# Side-chain changes in a nanobody against eIF4E

Target, translation initiation factor eIF4E from Cyanidiaceae: MTGDQGSNETEQEKSVHPLQFSWTFWYDMPRGIKPSQENWSNNVKAFAEIDSVEKFWAVINNIVEPSRLPPGSNLHVFKQGIRPEWEDAMNEAGGKWVVTLPKKELARIDEFWLNSLIAILGEHFEAKASDDICGFVVSVRRDKGRLALWNKSALREDLRRSIGKRWREVLCERGLPRDLELEYMVHKDAMAYDRSYVGKALDRL

Starting nanobody (VHH): QVQLVESGGGLVQVGGSLRLSCVVSGSTFRYLTVGWYRQAPGKRREMVADISGFGTTNYAGSVKGRFTISRDNAKKTSYLQMNNVKPEDTGVYYCRLSGLIVYWGQGTQVTVSS

Modelled complex:
Amino acid sequence: MTGDQGSNETEQEKSVHPLQFSWTFWYDMPRGIKPSQENWSNNVKAFAEIDSVEKFWAVINNIVEPSRLPPGSNLHVFKQGIRPEWEDAMNEAGGKWVVTLPKKELARIDEFWLNSLIAILGEHFEAKASDDICGFVVSVRRDKGRLALWNKSALREDLRRSIGKRWREVLCERGLPRDLELEYMVHKDAMAYDRSYVGKALDRL
Amino acid sequence: QVQLVESGGGLVQVGGSLRLSCVVSGSTFRYLTVGWYRQAPGKRREMVADISGFGTTNYAGSVKGRFTISRDNAKKTSYLQMNNVKPEDTGVYYCRLSGLIVYWGQGTQVTVSS
């Protein structure tokens, strides 16, 4: 929001506040079976769709926070019509900004996750950057957490850096240590290594 | 309907103290960032302090060490403790609740007199 006082009062009085895009929430937890493309698709479950501020909070108020999910869990929030898989047509040429939270920052994962969602769903990015965003993933592991912001145009440096710089601001405003880097990973590179996170970062912030 | 009601404003002498309160109704308070902004005549409204639903605080440089923000989620209330006030602290203080949209209170006047 641009902070317009008149616009704020008008929005404040509405009974329903639409989001710019519709979003789908997904959950998965791999169960130790060696992943394949088909196994990944069958294990990822959509559980909510939202298109308004009110529906967003209805979901948030009724789900388990990332910090309380079993290790191995992933939560995905993607624009309606885009699956949270790199094989989706909208993700195929894309990539993701990733921040890895070490154990000492893991207590803060819920705050980083929620504030990132608010910025993404609330359109706190430049318009062209926001149009390029596909979705957002939090991954919970025993000794670390990951937050990943996906976009469709990995090779559009202007768009990926606009997204990454704004996202770093959001995270740092809430206390992310400035020595933690965001790394940009191209989806095609991850596919080439037969693991989702083994490739070299294309970009860093 | 979301409402933010500020209280505790008034006249305070330089070097004195004042405590502002903001009571929020009609919304999920726990996850939202609540903050205090102020506006002096002829100036832009500026951030003073905010506190996230998770307890993370931010302060404007001009009030660091003098003002303390806190929240009570059970009472859906934010407090701004203003200590060692200065003439430049004079203005209308607004409570702001922010998430996907922003809610403002009506404001409460603080006047620092010498």
């Amino acid at each position: 929001m641009t902070g317009d006082q008149g616009s704020n009062e008008t929005e404040q009085e509405k009974s329903v506040h639409p989001l710019q895009f519709s979003w789908t929430f997904w959950y998965d937890m791999p169960r130790g079976i060696k992943p394949s493309q088909e196994n990944w698709s069958n294990n990822v479950k959509a559980f909510a769709e939202i298109d308004s501020v009110e529906k967003f909070w209805a979901v948030i108020n009724n789900i388990v926070e990332p910090s309380r999910l079993p290790p191995g869990s992933n939560l995905h929030v993607f624009k309606q019509g885009i699956r949270p898989e790199w094989e989706d047509a909208m993700n195929e040429a894309g990539g993701k900004w990733v921040v890895t939270l070490p154990k000492k920052e893991l207590a803060r994962i819920d705050e980083f996750w929620l504030n990132s969602l608010i910025a993404i769903l609330g359109e706190h990015f430049e318009a062209k950057a926001s149009d390029d965003i596909c979705g957002f993933v939090v991954s919970v592991r025993r000794d670390k957490g990951r937050l990943a912001l996906w976009n469709k145009s990995a090779l559009r440096e202007d768009l990926r850096r606009s997204i990454g710089k704004r996202w770093r601001e959001v995270l740092c405003e809430r206390g992310l240590p400035r020595d933690l880097e965001l790394e940009y990973m191209v989806h095609k590179d991850a596919m080439a290594y037969d693991r989702s996170y083994v490739g070299k970062a294309l970009d860093r912030l | 309907q979301v409402q933010l009601v500020e209280s505790g404003g008034g006249l305070v002498q330089v070097g004195g103290s004042l405590r502002l309160s903001c009571v929020v109704s009609g919304s999920t308070f726990r996850y939202l960032t609540v903050g205090w902004y102020r506006q002096a005549p002829g100036k832009r409204r500026e951030m003073v302090a905010d506190i996230s639903g998770f307890g993370t605080t931010n302060y404007a440089g001009s009030v660091k060490g003098r003002f303390t923000i806190s929240r009570d989620n059970a009472k859906k209330t934010s407090y701004l403790q203003m200590n060692n006030v200065k003439p430049e602290d004079t203005g209308v203080y607004y409570c702001r609740l922010s998430g996907l949209i922003v809610y403002w209170g009506q404001g409460t006047q603080v006047t620092v007199s010498s």

The site lay mostly on target helices, where a hydrophobic surface including V53, F56, W57, I60, L114, I118 and L121 was accompanied by polar N61 and charged E65, E111 and R174. The binder's CDR1 sat around target W57, its CDR2 by target E111, and its CDR3 against target V53, I118 and the loop carrying H17 and L19. Residues are numbered sequentially along each chain, without an antibody scheme.

None of these nanobodies was made or assayed; all structures and binding effects are predictions. Each step made one change to the working design, meaning the best design up to that point.

## 1. Y31D

With Y31D in place, the binder was predicted to underperform the starting design, which remained the working design. In CDR1, Y31 had rested against target W57, I60 and L114 and hydrogen-bonded to E65. The variant could not be placed reliably. Aspartate probably covered too little of that hydrophobic surface and brought a negative charge near E65.

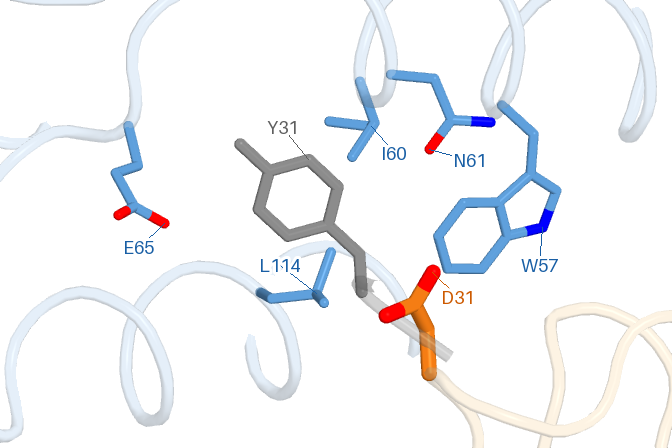
Binder Y31D with target W57, I60, N61, E65 and L114; the old side chain is gray, the new one orange and target residues blue. Dashes in these pictures mark polar contacts in a single prediction; the discussion ignores those that don't recur across predictions.

## 2. L100G

According to the prediction, L100G made the binder worse at holding the target, and it was dropped. This CDR3 leucine had nestled among target L19, V53, F56, I118 and L121. Glycine gave no dependable pose, presumably because it left that hydrophobic patch uncovered and loosened the loop.

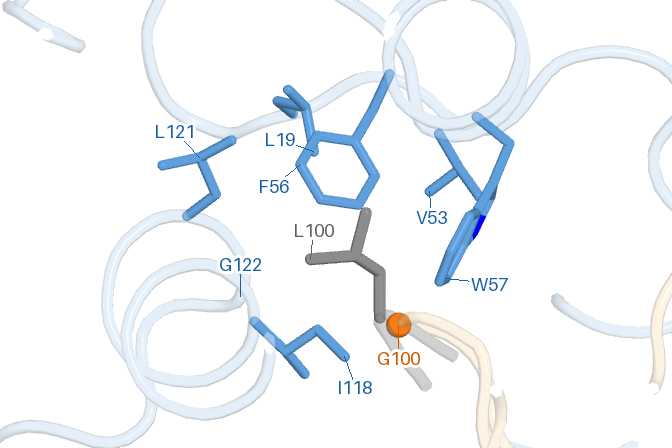
Binder L100G, laid onto the earlier pose, with target L19, V53, F56, I118 and L121.

## 3. G99E

The computed effect of G99E on binding, judged against the working design, was a reduction, so glycine stayed. G99 in CDR3 had only grazed target I118 and H124. With glutamate, the binder's placement became uncertain. A charged side chain may have fitted poorly beside target I118, or the loop may have needed glycine's flexibility.

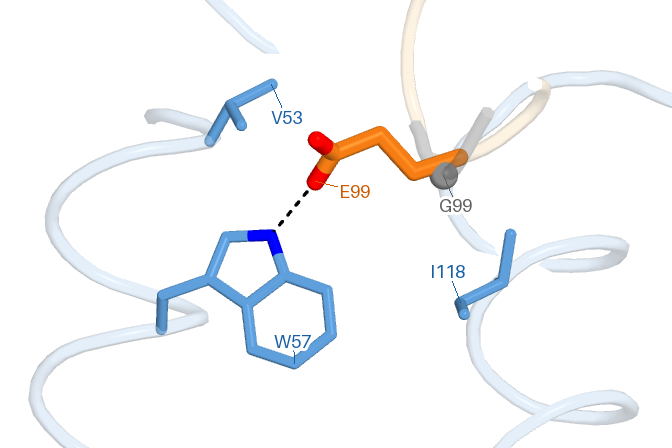
Binder G99E with target V53, W57 and I118.

## 4. T56R

In a word, the prediction for T56R was worse, and the change was set aside. Binder T56 in CDR2 had hydrogen-bonded to target E111 and leaned on R174. Arginine could in principle pair with E111, but no convincing complex emerged. Its length, or repulsion from target R174, may have outweighed that attraction.

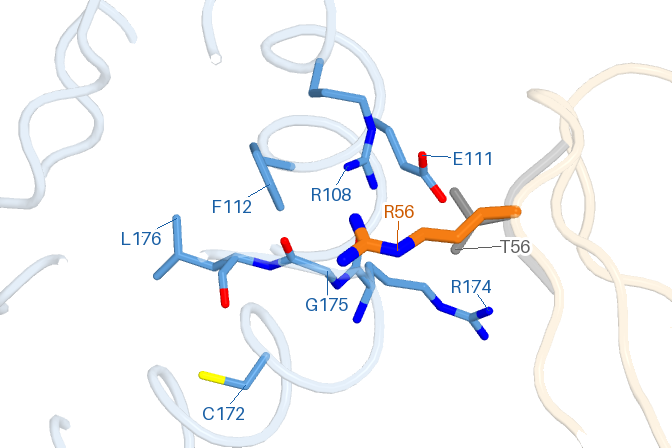
Binder T56R, laid onto the earlier pose, with target R108, E111, F112 and R174.

## 5. S52W

With S52W in place, the modelled binder fell short of the working design, so serine was retained. The small hydroxyl of this CDR2 residue had hydrogen-bonded to target E111. The variant had no trustworthy pose, and a likely explanation is that the bulky indole could not fit where serine had made its bond.

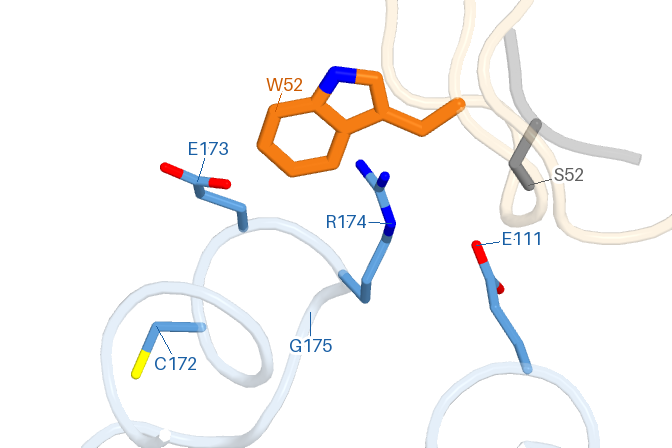
Binder S52W with target E111, E173 and R174.

## 6. L100N

According to the prediction, L100N weakened the binder's hold on the target, and it was discarded. No reliable arrangement replaced leucine's contacts with the patch around target V53 and I118. Asparagine is close to leucine in size but polar, so together with step 2 this suggested that the position needed hydrophobic bulk.

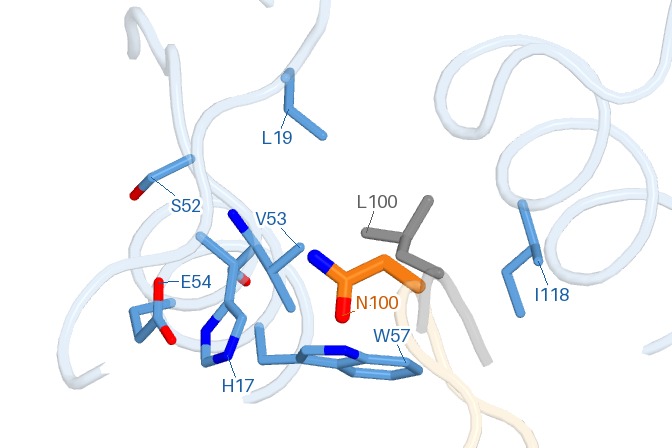
Binder L100N, laid onto the earlier pose, with target H17, L19, V53, W57 and I118.

## 7. N58E

Judged against the working design, N58E reduced predicted binding and was not kept. N58 in CDR2 had hydrogen-bonded to the backbone of target E173, whereas the variant's position on the target was unclear. Glutamate cannot donate a hydrogen bond as the amide can, and its charge may also have been unwelcome beside E173.

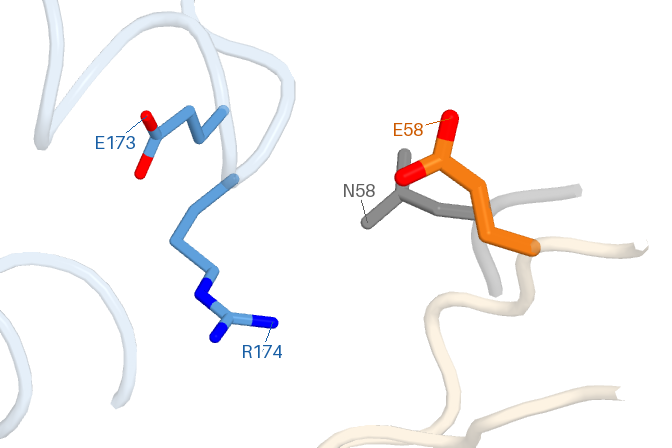
Binder N58E with target E173 and R174.

## 8. T33W

The computed verdict on T33W was, in short, worse, leaving the starting sequence as the working design. T33 in CDR1 had formed a hydrogen bond with target R174. Tryptophan yielded no well-defined complex, plausibly because it removed the hydroxyl and crowded that arginine.

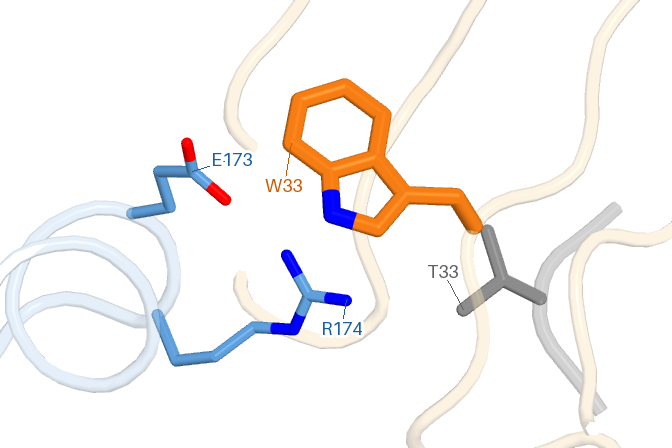
Binder T33W with target E173 and R174.

## 9. T28S

With T28S in place, the binder was predicted to outbind the working design, and the change was carried forward. T28 in CDR1 had hydrogen-bonded to target N61, while serine only brushed W57 and N61. Serine keeps the hydroxyl and lacks the methyl group, but these lighter contacts did not explain the gain.

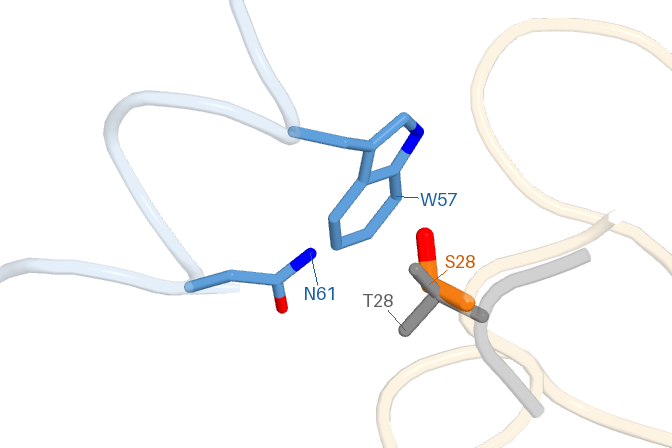
Binder T28S with target W57 and N61.

## 10. Y31R

According to the prediction, Y31R made the binder far better at holding the target, and it joined T28S in the working design. Arginine preserved tyrosine's packing against target W57 and L114, gave up I60, and hydrogen-bonded to N61 in place of E65. Its long stem probably stood in for the ring, while its positive tip suited a neighbourhood containing E65.

The pose also shifted. Binder S52 came against target R174, binder L100 reached target G122, and the backbone of binder G99 hydrogen-bonded to target H124. Binder Y103 and W104 let go of target Q12. Some of the benefit may have come from this reseating.

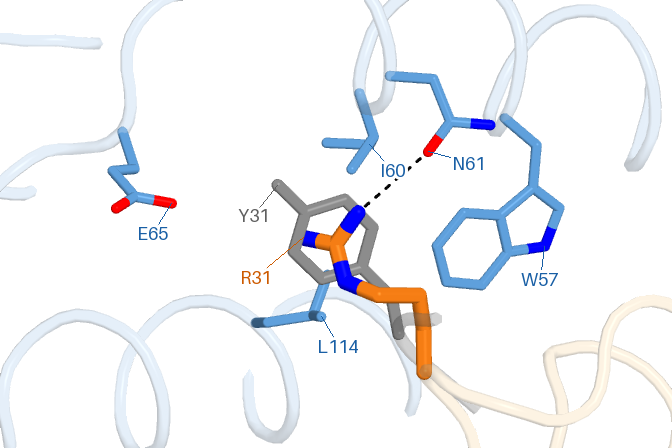
Binder Y31R with target W57, I60, N61, E65 and L114.

## 11. I101S

The modelled effect of I101S on binding, judged against the new working design, was a reduction, so isoleucine stayed. I101 in CDR3 had lain against target H17 and V53, whereas serine made no lasting contact, probably being too small and polar. The hydrogen bond from binder T33 to target R174 also disappeared, suggesting an effect beyond CDR3.

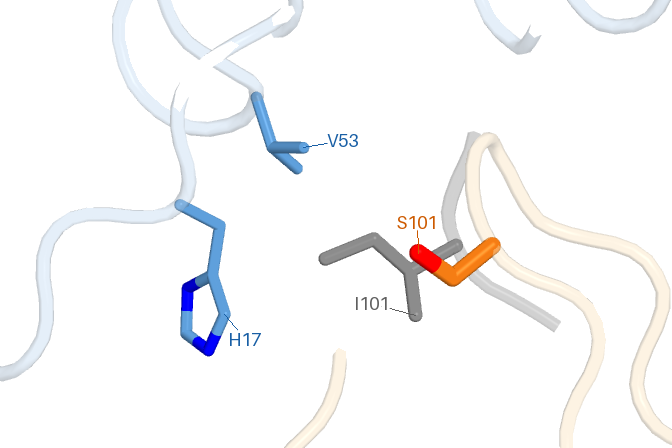
Binder I101S with target H17 and V53.

## 12. F54I

Put briefly, the prediction for F54I was far worse, and the change was dropped. The ring of F54 in CDR2 had spread across target D110, E111 and L114. With isoleucine, the binder could not be positioned with any certainty. Hydrophobicity alone seemed insufficient, perhaps because a branched side chain could not cover the same surface as a flat ring.

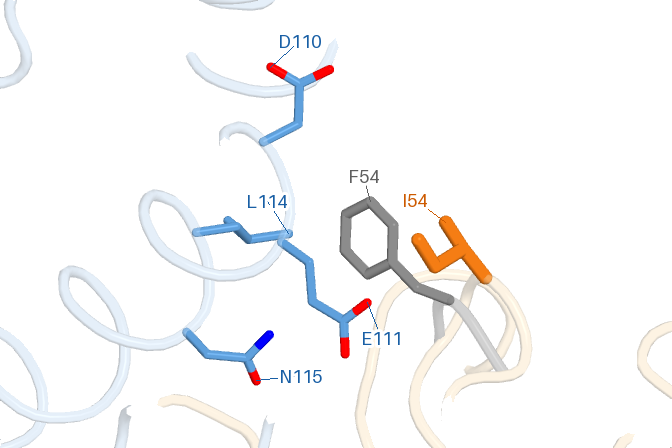
Binder F54I with target D110, E111, L114 and N115.

## 13. R31I

With R31I in place, the binder was predicted to fall far below the working design, and arginine was retained. R31 had combined packing against target W57 and L114 with a hydrogen bond to N61; isoleucine produced no credible pose. Taken with aspartate and tyrosine, this implied that the position needed both reach and a tip able to donate hydrogen bonds.

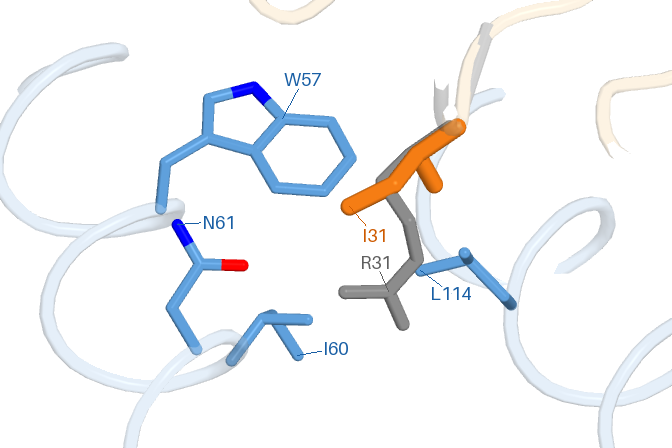
Binder R31I, laid onto the earlier pose, with target W57, I60, N61 and L114.

## 14. F54S

According to the prediction, F54S left the binder far worse at holding the target, so phenylalanine stayed. Serine hydrogen-bonded to target E111 but lost the ring's packing against D110, E111 and L114. The new bond apparently could not repay that loss, which agreed with step 12 in pointing to a need for broad aromatic contact.

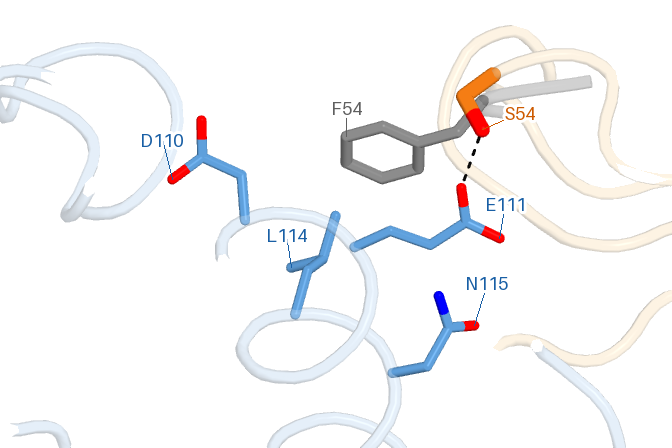
Binder F54S with target D110, E111, L114 and N115.

## 15. L32I

The computed effect of L32I on binding, judged against the working design, was an improvement, and the change was kept. At this CDR1 position, both leucine and isoleucine sat against target W57. Branching closer to the backbone may have improved the fit or steadied the loop, though the unchanged contact left the reason open.

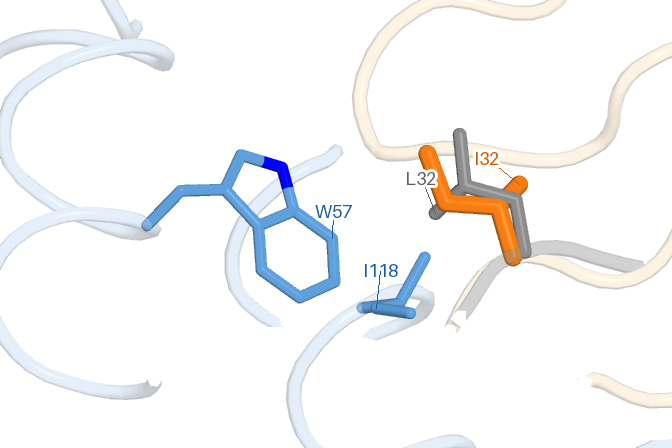
Binder L32I with target W57 and I118.

## The final design and what the target wants

The best design carried T28S, Y31R and L32I and was predicted to bind far better than the start, with a confidently modelled interface.

Final sequence: QVQLVESGGGLVQVGGSLRLSCVVSGSSFRRITVGWYRQAPGKRREMVADISGFGTTNYAGSVKGRFTISRDNAKKTSYLQMNNVKPEDTGVYYCRLSGLIVYWGQGTQVTVSS

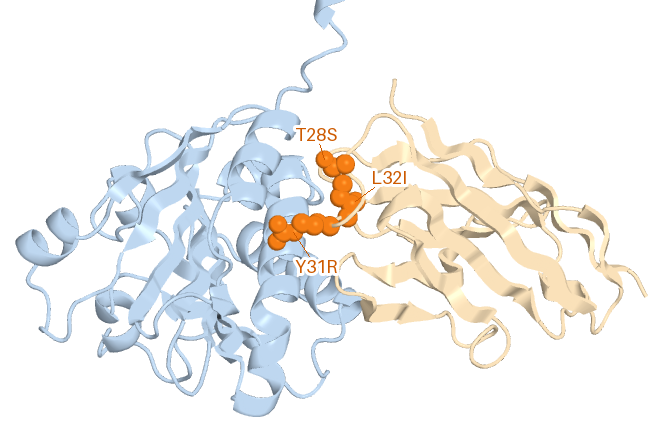
The whole final complex, with the target pale blue, the binder pale orange and side chains that differ from the start as orange spheres.

In CDR1, the predictions favored a long side chain with a hydrogen-bond donor at position 31, with arginine the best of those tried. In the final model it lay against target W57 and L114, hydrogen-bonded to N61 and formed a salt bridge with E65. Isoleucine was preferred at binder position 32, against target W57, and serine at 28.

In CDR2, they favored an aromatic ring at 54, across target D110, E111 and L114. Small hydroxyl residues at binder positions 33, 52 and 56 suited the area around target E111 and R174, and in the final model binder D50 also paired with that arginine. In CDR3, they favored glycine at 99, its backbone bonded to target H124, followed by hydrophobic L100 and I101 on the surface around target V53.

The predictions argued against small or polar replacements at binder positions 54, 100 and 101, isoleucine at 31 or 54, large side chains at 33, 52 and 56, and acidic residues at 31, 58 and 99.